# A nanobody on the helix and strand of a glycosyltransferase

The binder covers a largely acidic helix face and the neighbouring strand of a glycosyltransferase family 2 protein from Phascolarctobacterium, whose sequence here may be a single domain. All structures and outcomes below are computed, and none comes from an assay.

Target sequence: MNKEPLINIIVPVYNTEKYIRKCLDSIVNQTYRNLEIILVDDGSTDSSGDICDEYAHKDARIKVIHKENGGVSSARNAALDLCTPGGGTSLPLLTVMIG

Starting nanobody: QVQLVESGGGSVQAGGSLRLSCAASGNTSSLKFMGWFRQGPGKEREGVASIMIRRGSTYYTDSVKGRFTISQDNAKNTIYLQMNSLKPEDTAMYFCAGESYSIYSGSFWETADYWGRGTQVTVSS

Modelled complex:
Amino acid sequence: MNKEPLINIIVPVYNTEKYIRKCLDSIVNQTYRNLEIILVDDGSTDSSGDICDEYAHKDARIKVIHKENGGVSSARNAALDLCTPGGGTSLPLLTVMIG
Amino acid sequence: QVQLVESGGGSVQAGGSLRLSCAASGNTSSLKFMGWFRQGPGKEREGVASIMIRRGSTYYTDSVKGRFTISQDNAKNTIYLQMNSLKPEDTAMYFCAGESYSIYSGSFWETADYWGRGTQVTVSS
Repeated sequence: MNKEPLINIIVPVYNTEKYIRKCLDSIVNQTYRNLEIILVDDGSTDSSGDICDEYAHKDARIKVIHKENGGVSSARNAALDLCTPGGGTSLPLLTVMIG
Repeated sequence: QVQLVESGGGSVQAGGSLRLSCAASGNTSSLKFMGWFRQGPGKEREGVASIMIRRGSTYYTDSVKGRFTISQDNAKNTIYLQMNSLKPEDTAMYFCAGESYSIYSGSFWETADYWGRGTQVTVSS
């Protein structure tokens, strides 16, 4: 039973194929375990979107949204619909920028 | 729509090998993942191996790592499962499965969209 509050991590992703694995590895290996990780592929044209899907396949805490490019605010808004409501804490949404 | 047809199942002695094939037809350019699941007698269906078609990345459940190899021939829209060092515990109906690209993604083990009819593999001691 996990007593830690759920933390939602939103990772906007756009054409970052060279860096995204290192970023995602650092997140999934955090000692804080109770995470919901939402990767928002903001219309990438490189391998970034496929890499997101690979990570979601490997780690059940990861969900991916693929959308048309609209920038960080648009990416964050899209992710809010997938966040688990009332994560049980004042510890809120954390946005991680790649690059 | 995608159709999946398995072949290559059969009976083999423990320690033997089999190679399964799964041919995809229809809108195959939409496929993100393909893979294999199995259901043994009295057991729930479980994932076995998967491959991300566009990248070629492969994934295996722990029970088959080192013994089974998934591969693809994209010119034929076909994936294969080479099963070596077979054990009686590998006896199951083996299903080919596929998942198309979608706005929302999770684990292929939970989200596979397309399923073949299955091919039986029987491993005798």

Residues are numbered sequentially along each chain, without an antibody numbering scheme. All three binding loops, CDR1 to CDR3, meet the target. Each variant changes the running best, initially the starting nanobody, and is compared with it.

## CDR3 and the target helix

What does S107R do in CDR3? Prediction: the modelled interface deteriorates sharply. The binder's Ser107 hydrogen-bonds to the target's His57, including its backbone, whereas arginine finds no stable partner. Other hydrogen bonds vanish too, suggesting that the long side chain unsettles this loop arrangement.

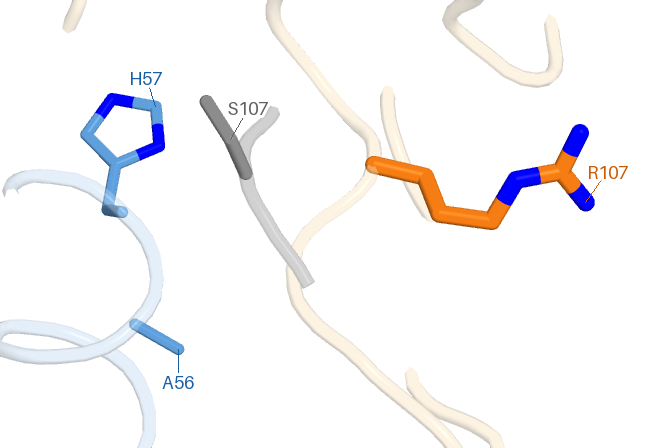
S107R beside target Ala56 and His57, with the old side chain gray, the new one orange and target residues blue. Only one of the repeated predictions is pictured each time, with dashes for its possible hydrogen bonds; the text goes by what most predictions agree on, which may be fewer bonds.

How do S105R and W109F fare together in CDR3? Prediction: the variant binds far more weakly. The binder's Ser105 bonds to target Asp53 and the Val64 backbone, while its Trp109 rests on target His57. No reliable pose emerges, perhaps because arginine crowds the serine's site, though either change could be responsible.

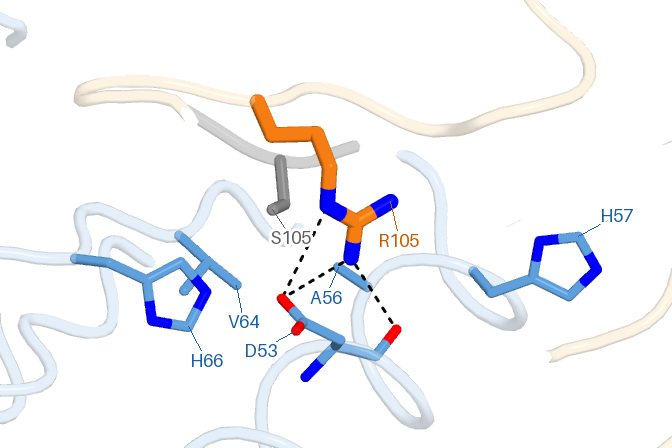
S105R with target Asp53, His57 and Val64.

What about Y101V, also in CDR3? Prediction: affinity falls steeply. The binder's Tyr101 hydrogen-bonds to target Asp50. Valine is short and has no side-chain donor, which may explain why the binder no longer docks convincingly.

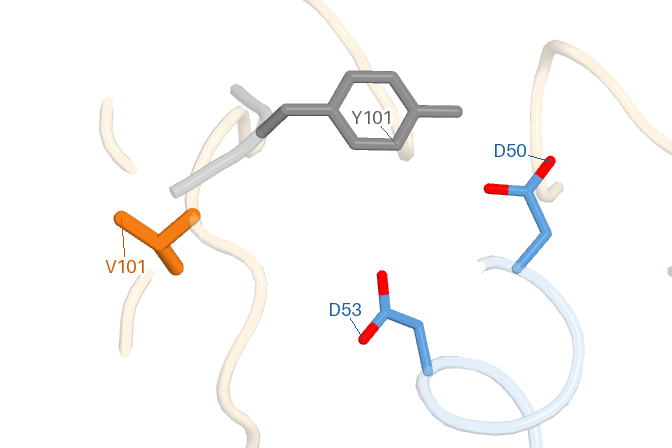
Y101V laid onto the earlier pose, near target Asp50 and Asp53.

What happens when Y59M in CDR2 accompanies S107L? Prediction: binding is much weaker. Methionine keeps the tyrosine's contacts with target His57 and Lys58 but loses Glu54. Leucine only grazes the helix end, giving up the serine's hydrogen bonds to His57. Their separate effects are unknown.

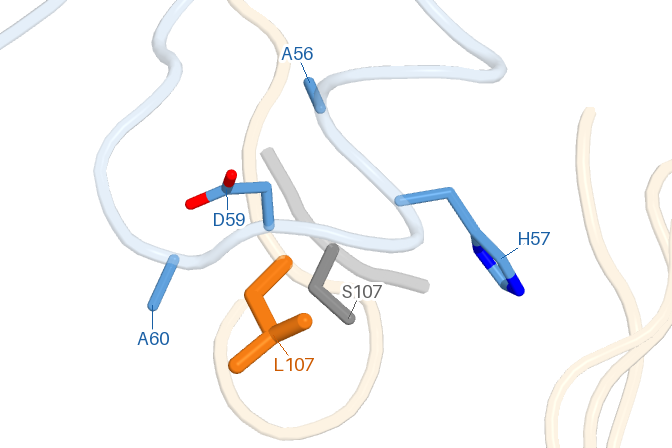
S107L near target Ala56, His57, Asp59 and Ala60.

## The strand edge and surrounding contacts

How does F33Y in CDR1 work with I103H in CDR3? Prediction: the modelled interface deteriorates. Tyrosine still lies against target His57 and adds a hydrogen bond to the Asp53 backbone. Histidine keeps the backbone pairing with target His66 and adds another bond there. These gains leave the result unexplained.

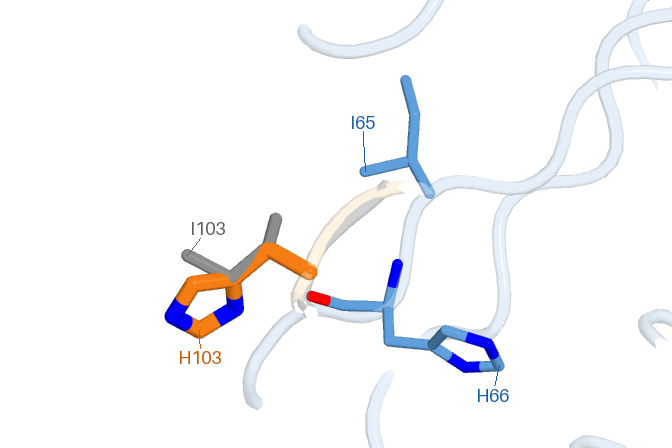
I103H beside target Ile65 and His66.

What follows from S57D in CDR2 with I103L, Y104L and S105D in CDR3? Prediction: affinity is greatly reduced. The original residues bond to target Glu54, Asp53 and the strand backbone, with the binder's Tyr104 against target Ile65 and Leu82. The variant has no dependable pose. Placing aspartates beside acidic residues plausibly causes repulsion, but no change is isolated.

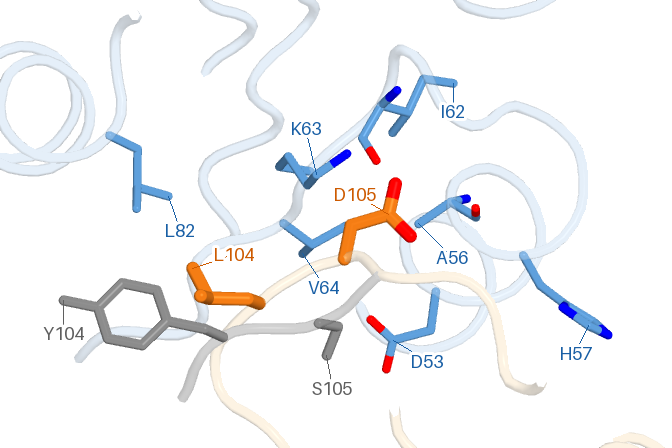
S105D and Y104L laid onto the earlier pose, near target Asp53, Lys63, Val64 and Leu82.

What does I103A do alone? Prediction: the nanobody binds more tightly, and this variant becomes the running best. Alanine keeps the backbone hydrogen bond to target His66, which needs no large side chain. The contacts do not reveal why the smaller residue is preferred.

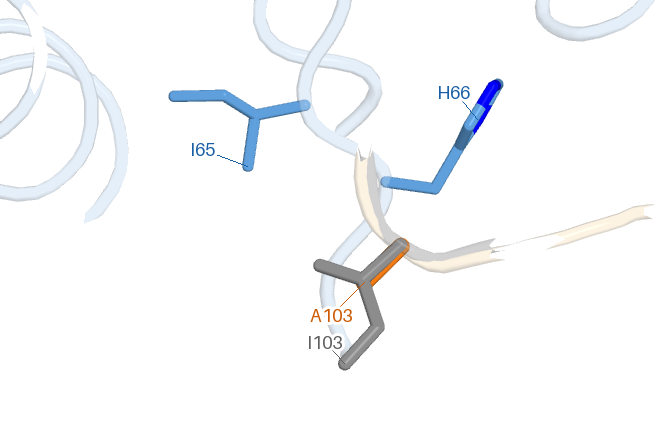
I103A beside target Ile65 and His66.

## Along the helix face

How do R54S, S57P and Y59W in CDR2 combine with F108K in CDR3? Prediction: the modelled interface deteriorates severely. The changes remove a salt bridge to target Asp50 and a hydrogen bond to Glu54, and replace rings lying against His57. No credible pose remains, and the cause cannot be narrowed to one change.

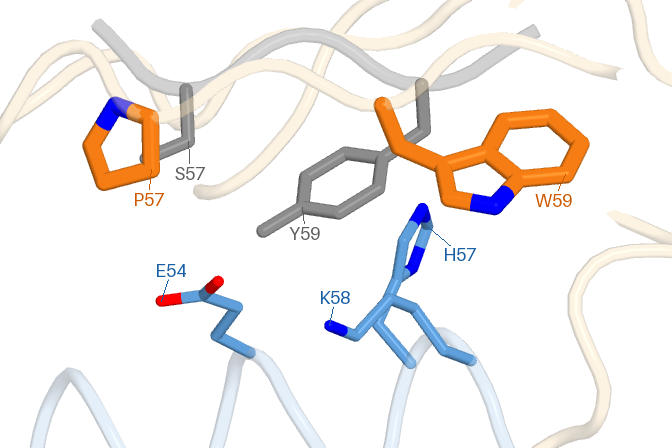
Y59W and S57P with target Glu54, His57 and Lys58.

What does S107R do now that the binder carries Ala103? Prediction: binding is again far weaker. The serine's hydrogen bonds to target His57 are given up, and this time the whole placement of the binder is uncertain.

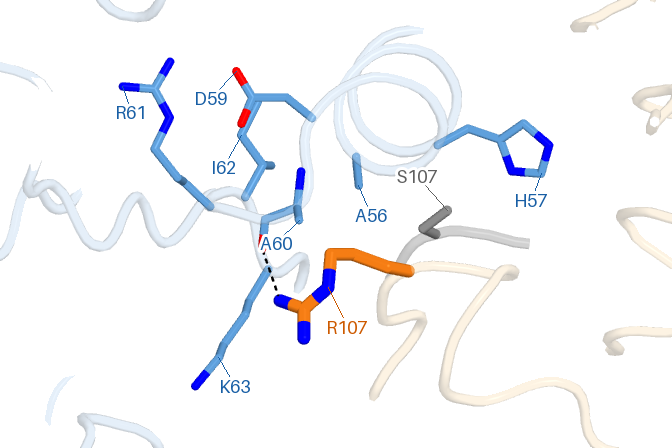
S107R near target Ala56, His57 and Asp59 through Lys63.

And M52N in CDR2? Prediction: affinity drops markedly. The binder's Met52 lies across target Asp50 and Glu54, while the asparagine variant finds no settled pose. A shorter, polar side chain probably cannot fill the same space.

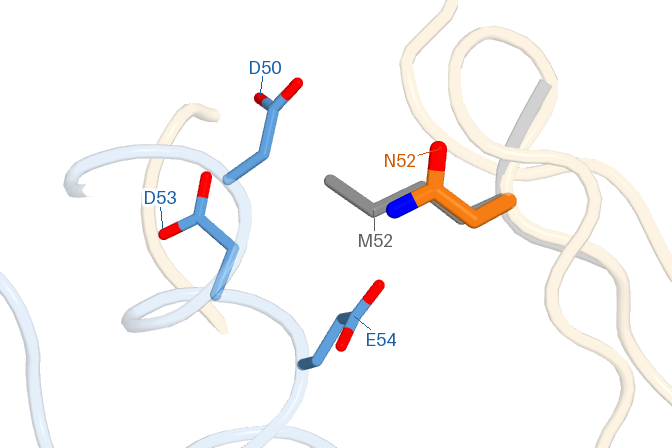
M52N laid onto the earlier pose, near target Asp50, Asp53 and Glu54.

How does Y59R fare? Prediction: the variant binds much more weakly. The binder's Tyr59 leans on target His57 and Lys58, and arginine yields no trustworthy pose. A positive charge beside that lysine may be unwelcome.

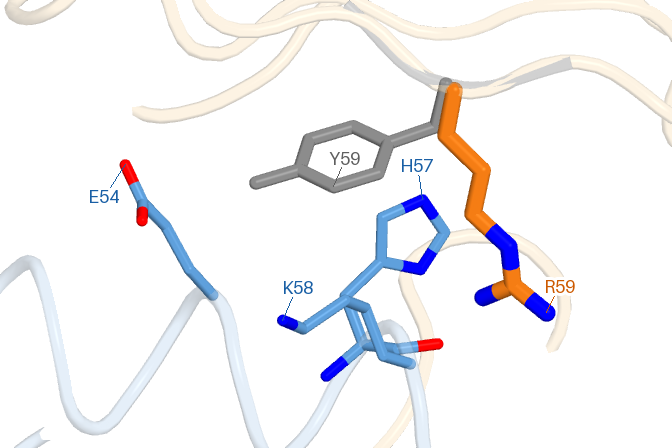
Y59R laid onto the earlier pose, near target Glu54, His57 and Lys58.

What comes of Y101A? Prediction: the modelled interface deteriorates greatly. The hydrogen bond to target Asp50 disappears, and alanine makes no lasting contact. Together with the valine result, this suggests the position needs reach and a donor.

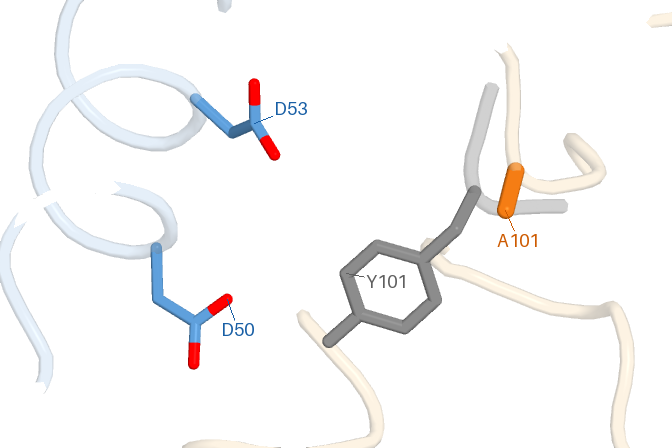
Y101A near target Asp50 and Asp53.

What do R55L and Y59L do together in CDR2? Prediction: affinity is enhanced, and both changes enter the running best. The binder's Arg55 forms a salt bridge with target Glu54 and a hydrogen bond with Ser47, but sits near the positive Arg21. Leucine instead nestles against target Asp50, Ile51 and Glu54, while the binder's Leu59 keeps the His57 and Lys58 contacts. Less repulsion and more nonpolar packing may outweigh the lost bonds, though neither change is tested alone.

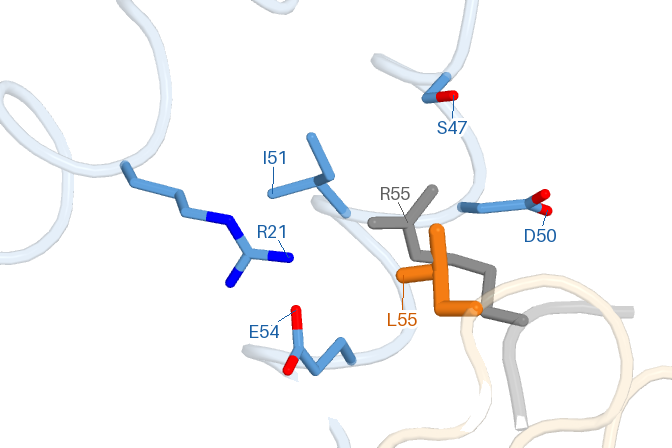
R55L with target Arg21, Ser47, Asp50, Ile51 and Glu54.

## CDR1 and the length of CDR3

What is the effect of F33Q in CDR1? Prediction: binding weakens substantially. In the running best, the binder's Phe33 sits against target Asp53 and His57, but glutamine merely brushes His57. The flat ring seems to provide packing that a flexible amide cannot.

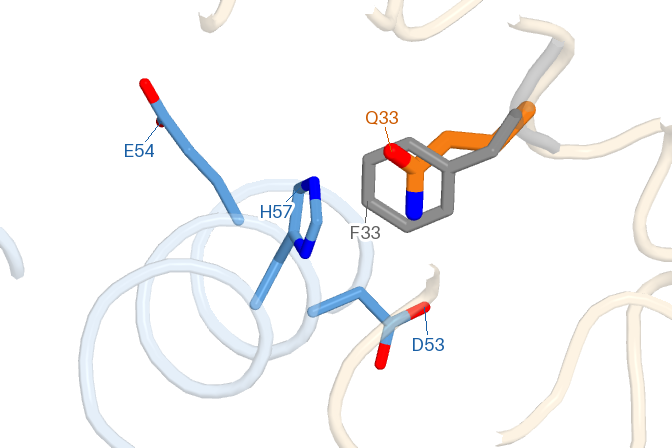
F33Q with target Asp53, Glu54 and His57.

How do Y101R and S102A fare in CDR3? Prediction: affinity is reduced. Arginine replaces the tyrosine's hydrogen bond and packing at target Asp50 with a salt bridge, and position 102 still only skims target His66. The binder's Ser105 also loses its packing on target Val64. Charge pairing may not fully replace the ring, although S102A could contribute.

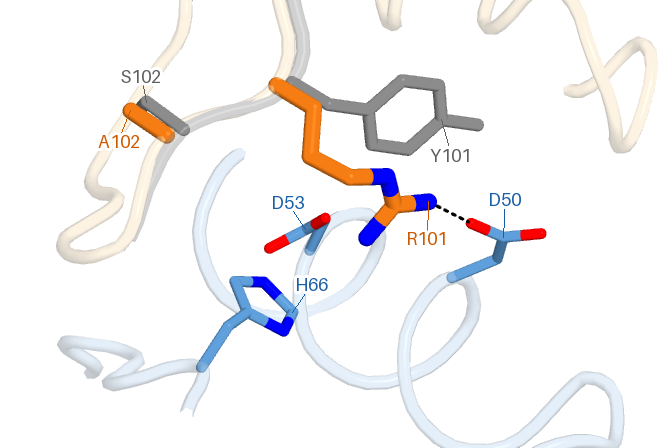
Y101R and S102A with target Asp50, Asp53 and His66.

What about S102V with S105T? Prediction: the modelled interface deteriorates. Valine, like serine, hardly meets target His66. Threonine keeps the bonds to target Asp53 and Val64, but its packing shifts from Val64 to Asp53, and the binder's Tyr104 moves from target Ile65 to Lys63. Either branched side chain might nudge the loop out of place.

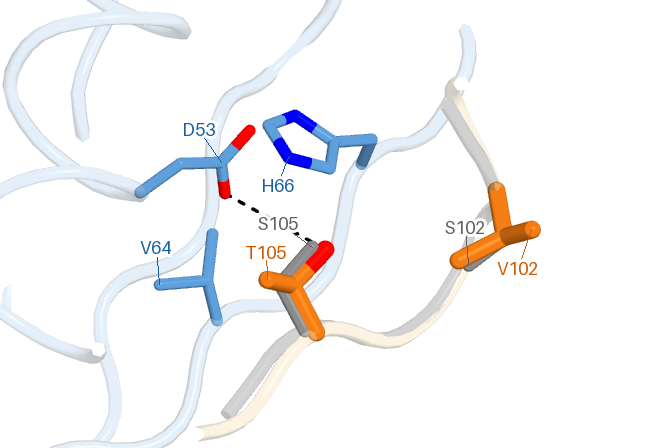
S105T and S102V with target Asp53, Val64 and His66.

What happens when S107R comes with E110D, T111S and A112V in CDR3? Prediction: the variant binds more tightly and becomes the running best. Arginine trades the serine's hydrogen bond to target His57 for packing on His57 and Ala60. The other changed positions have no persistent target contact before or after. They, or the earlier CDR2 changes, may help the loop accommodate arginine, but no single change can take the credit.

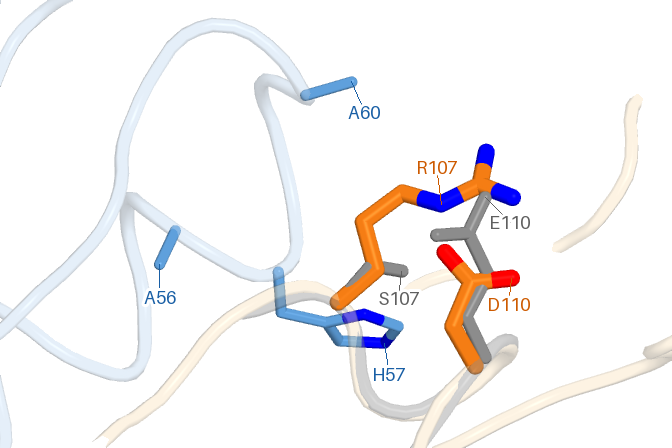
S107R and E110D with target Ala56, His57 and Ala60.

## What this target wants

The best design overall carries R55L, Y59L, I103A, S107R, E110D, T111S and A112V. Its interface is modelled with confidence, and it is predicted to bind far more tightly than the starting nanobody.

Final sequence: QVQLVESGGGSVQAGGSLRLSCAASGNTSSLKFMGWFRQGPGKEREGVASIMIRLGSTLYTDSVKGRFTISQDNAKNTIYLQMNSLKPEDTAMYFCAGESYSAYSGRFWDSVDYWGRGTQVTVSS

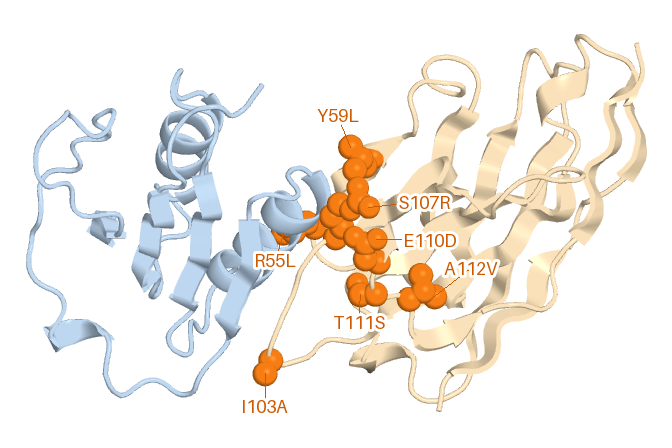
The final complex, with the target pale blue, the binder pale orange and side chains that differ from the start as orange spheres.

Along the helix, the predictions favor polar partners for the target's acids, backed by close packing. The binder's Lys32 and Ser105 meet target Asp53, its Arg54 and Tyr101 meet Asp50, and its Ser57 meets Glu54. Met52 and Leu55 of the binder supply nonpolar contact. Target His57 is surrounded by the binder's Phe33, Phe108, Trp109 and Leu59, with a hydrogen bond from its Ser50.

At the strand, the predictions favor backbone pairing through small binder residues, Ala103 and Ser105, with Tyr104 resting on target Ile65.

They disfavor short nonpolar side chains at binder position 101, polar amides at 33 and 52, and arginine at 59. Acids facing the helix also look risky, though they appear there only in a combined variant. Arginine at 107 depends on its setting, and is favored only alongside the other changes in the final design.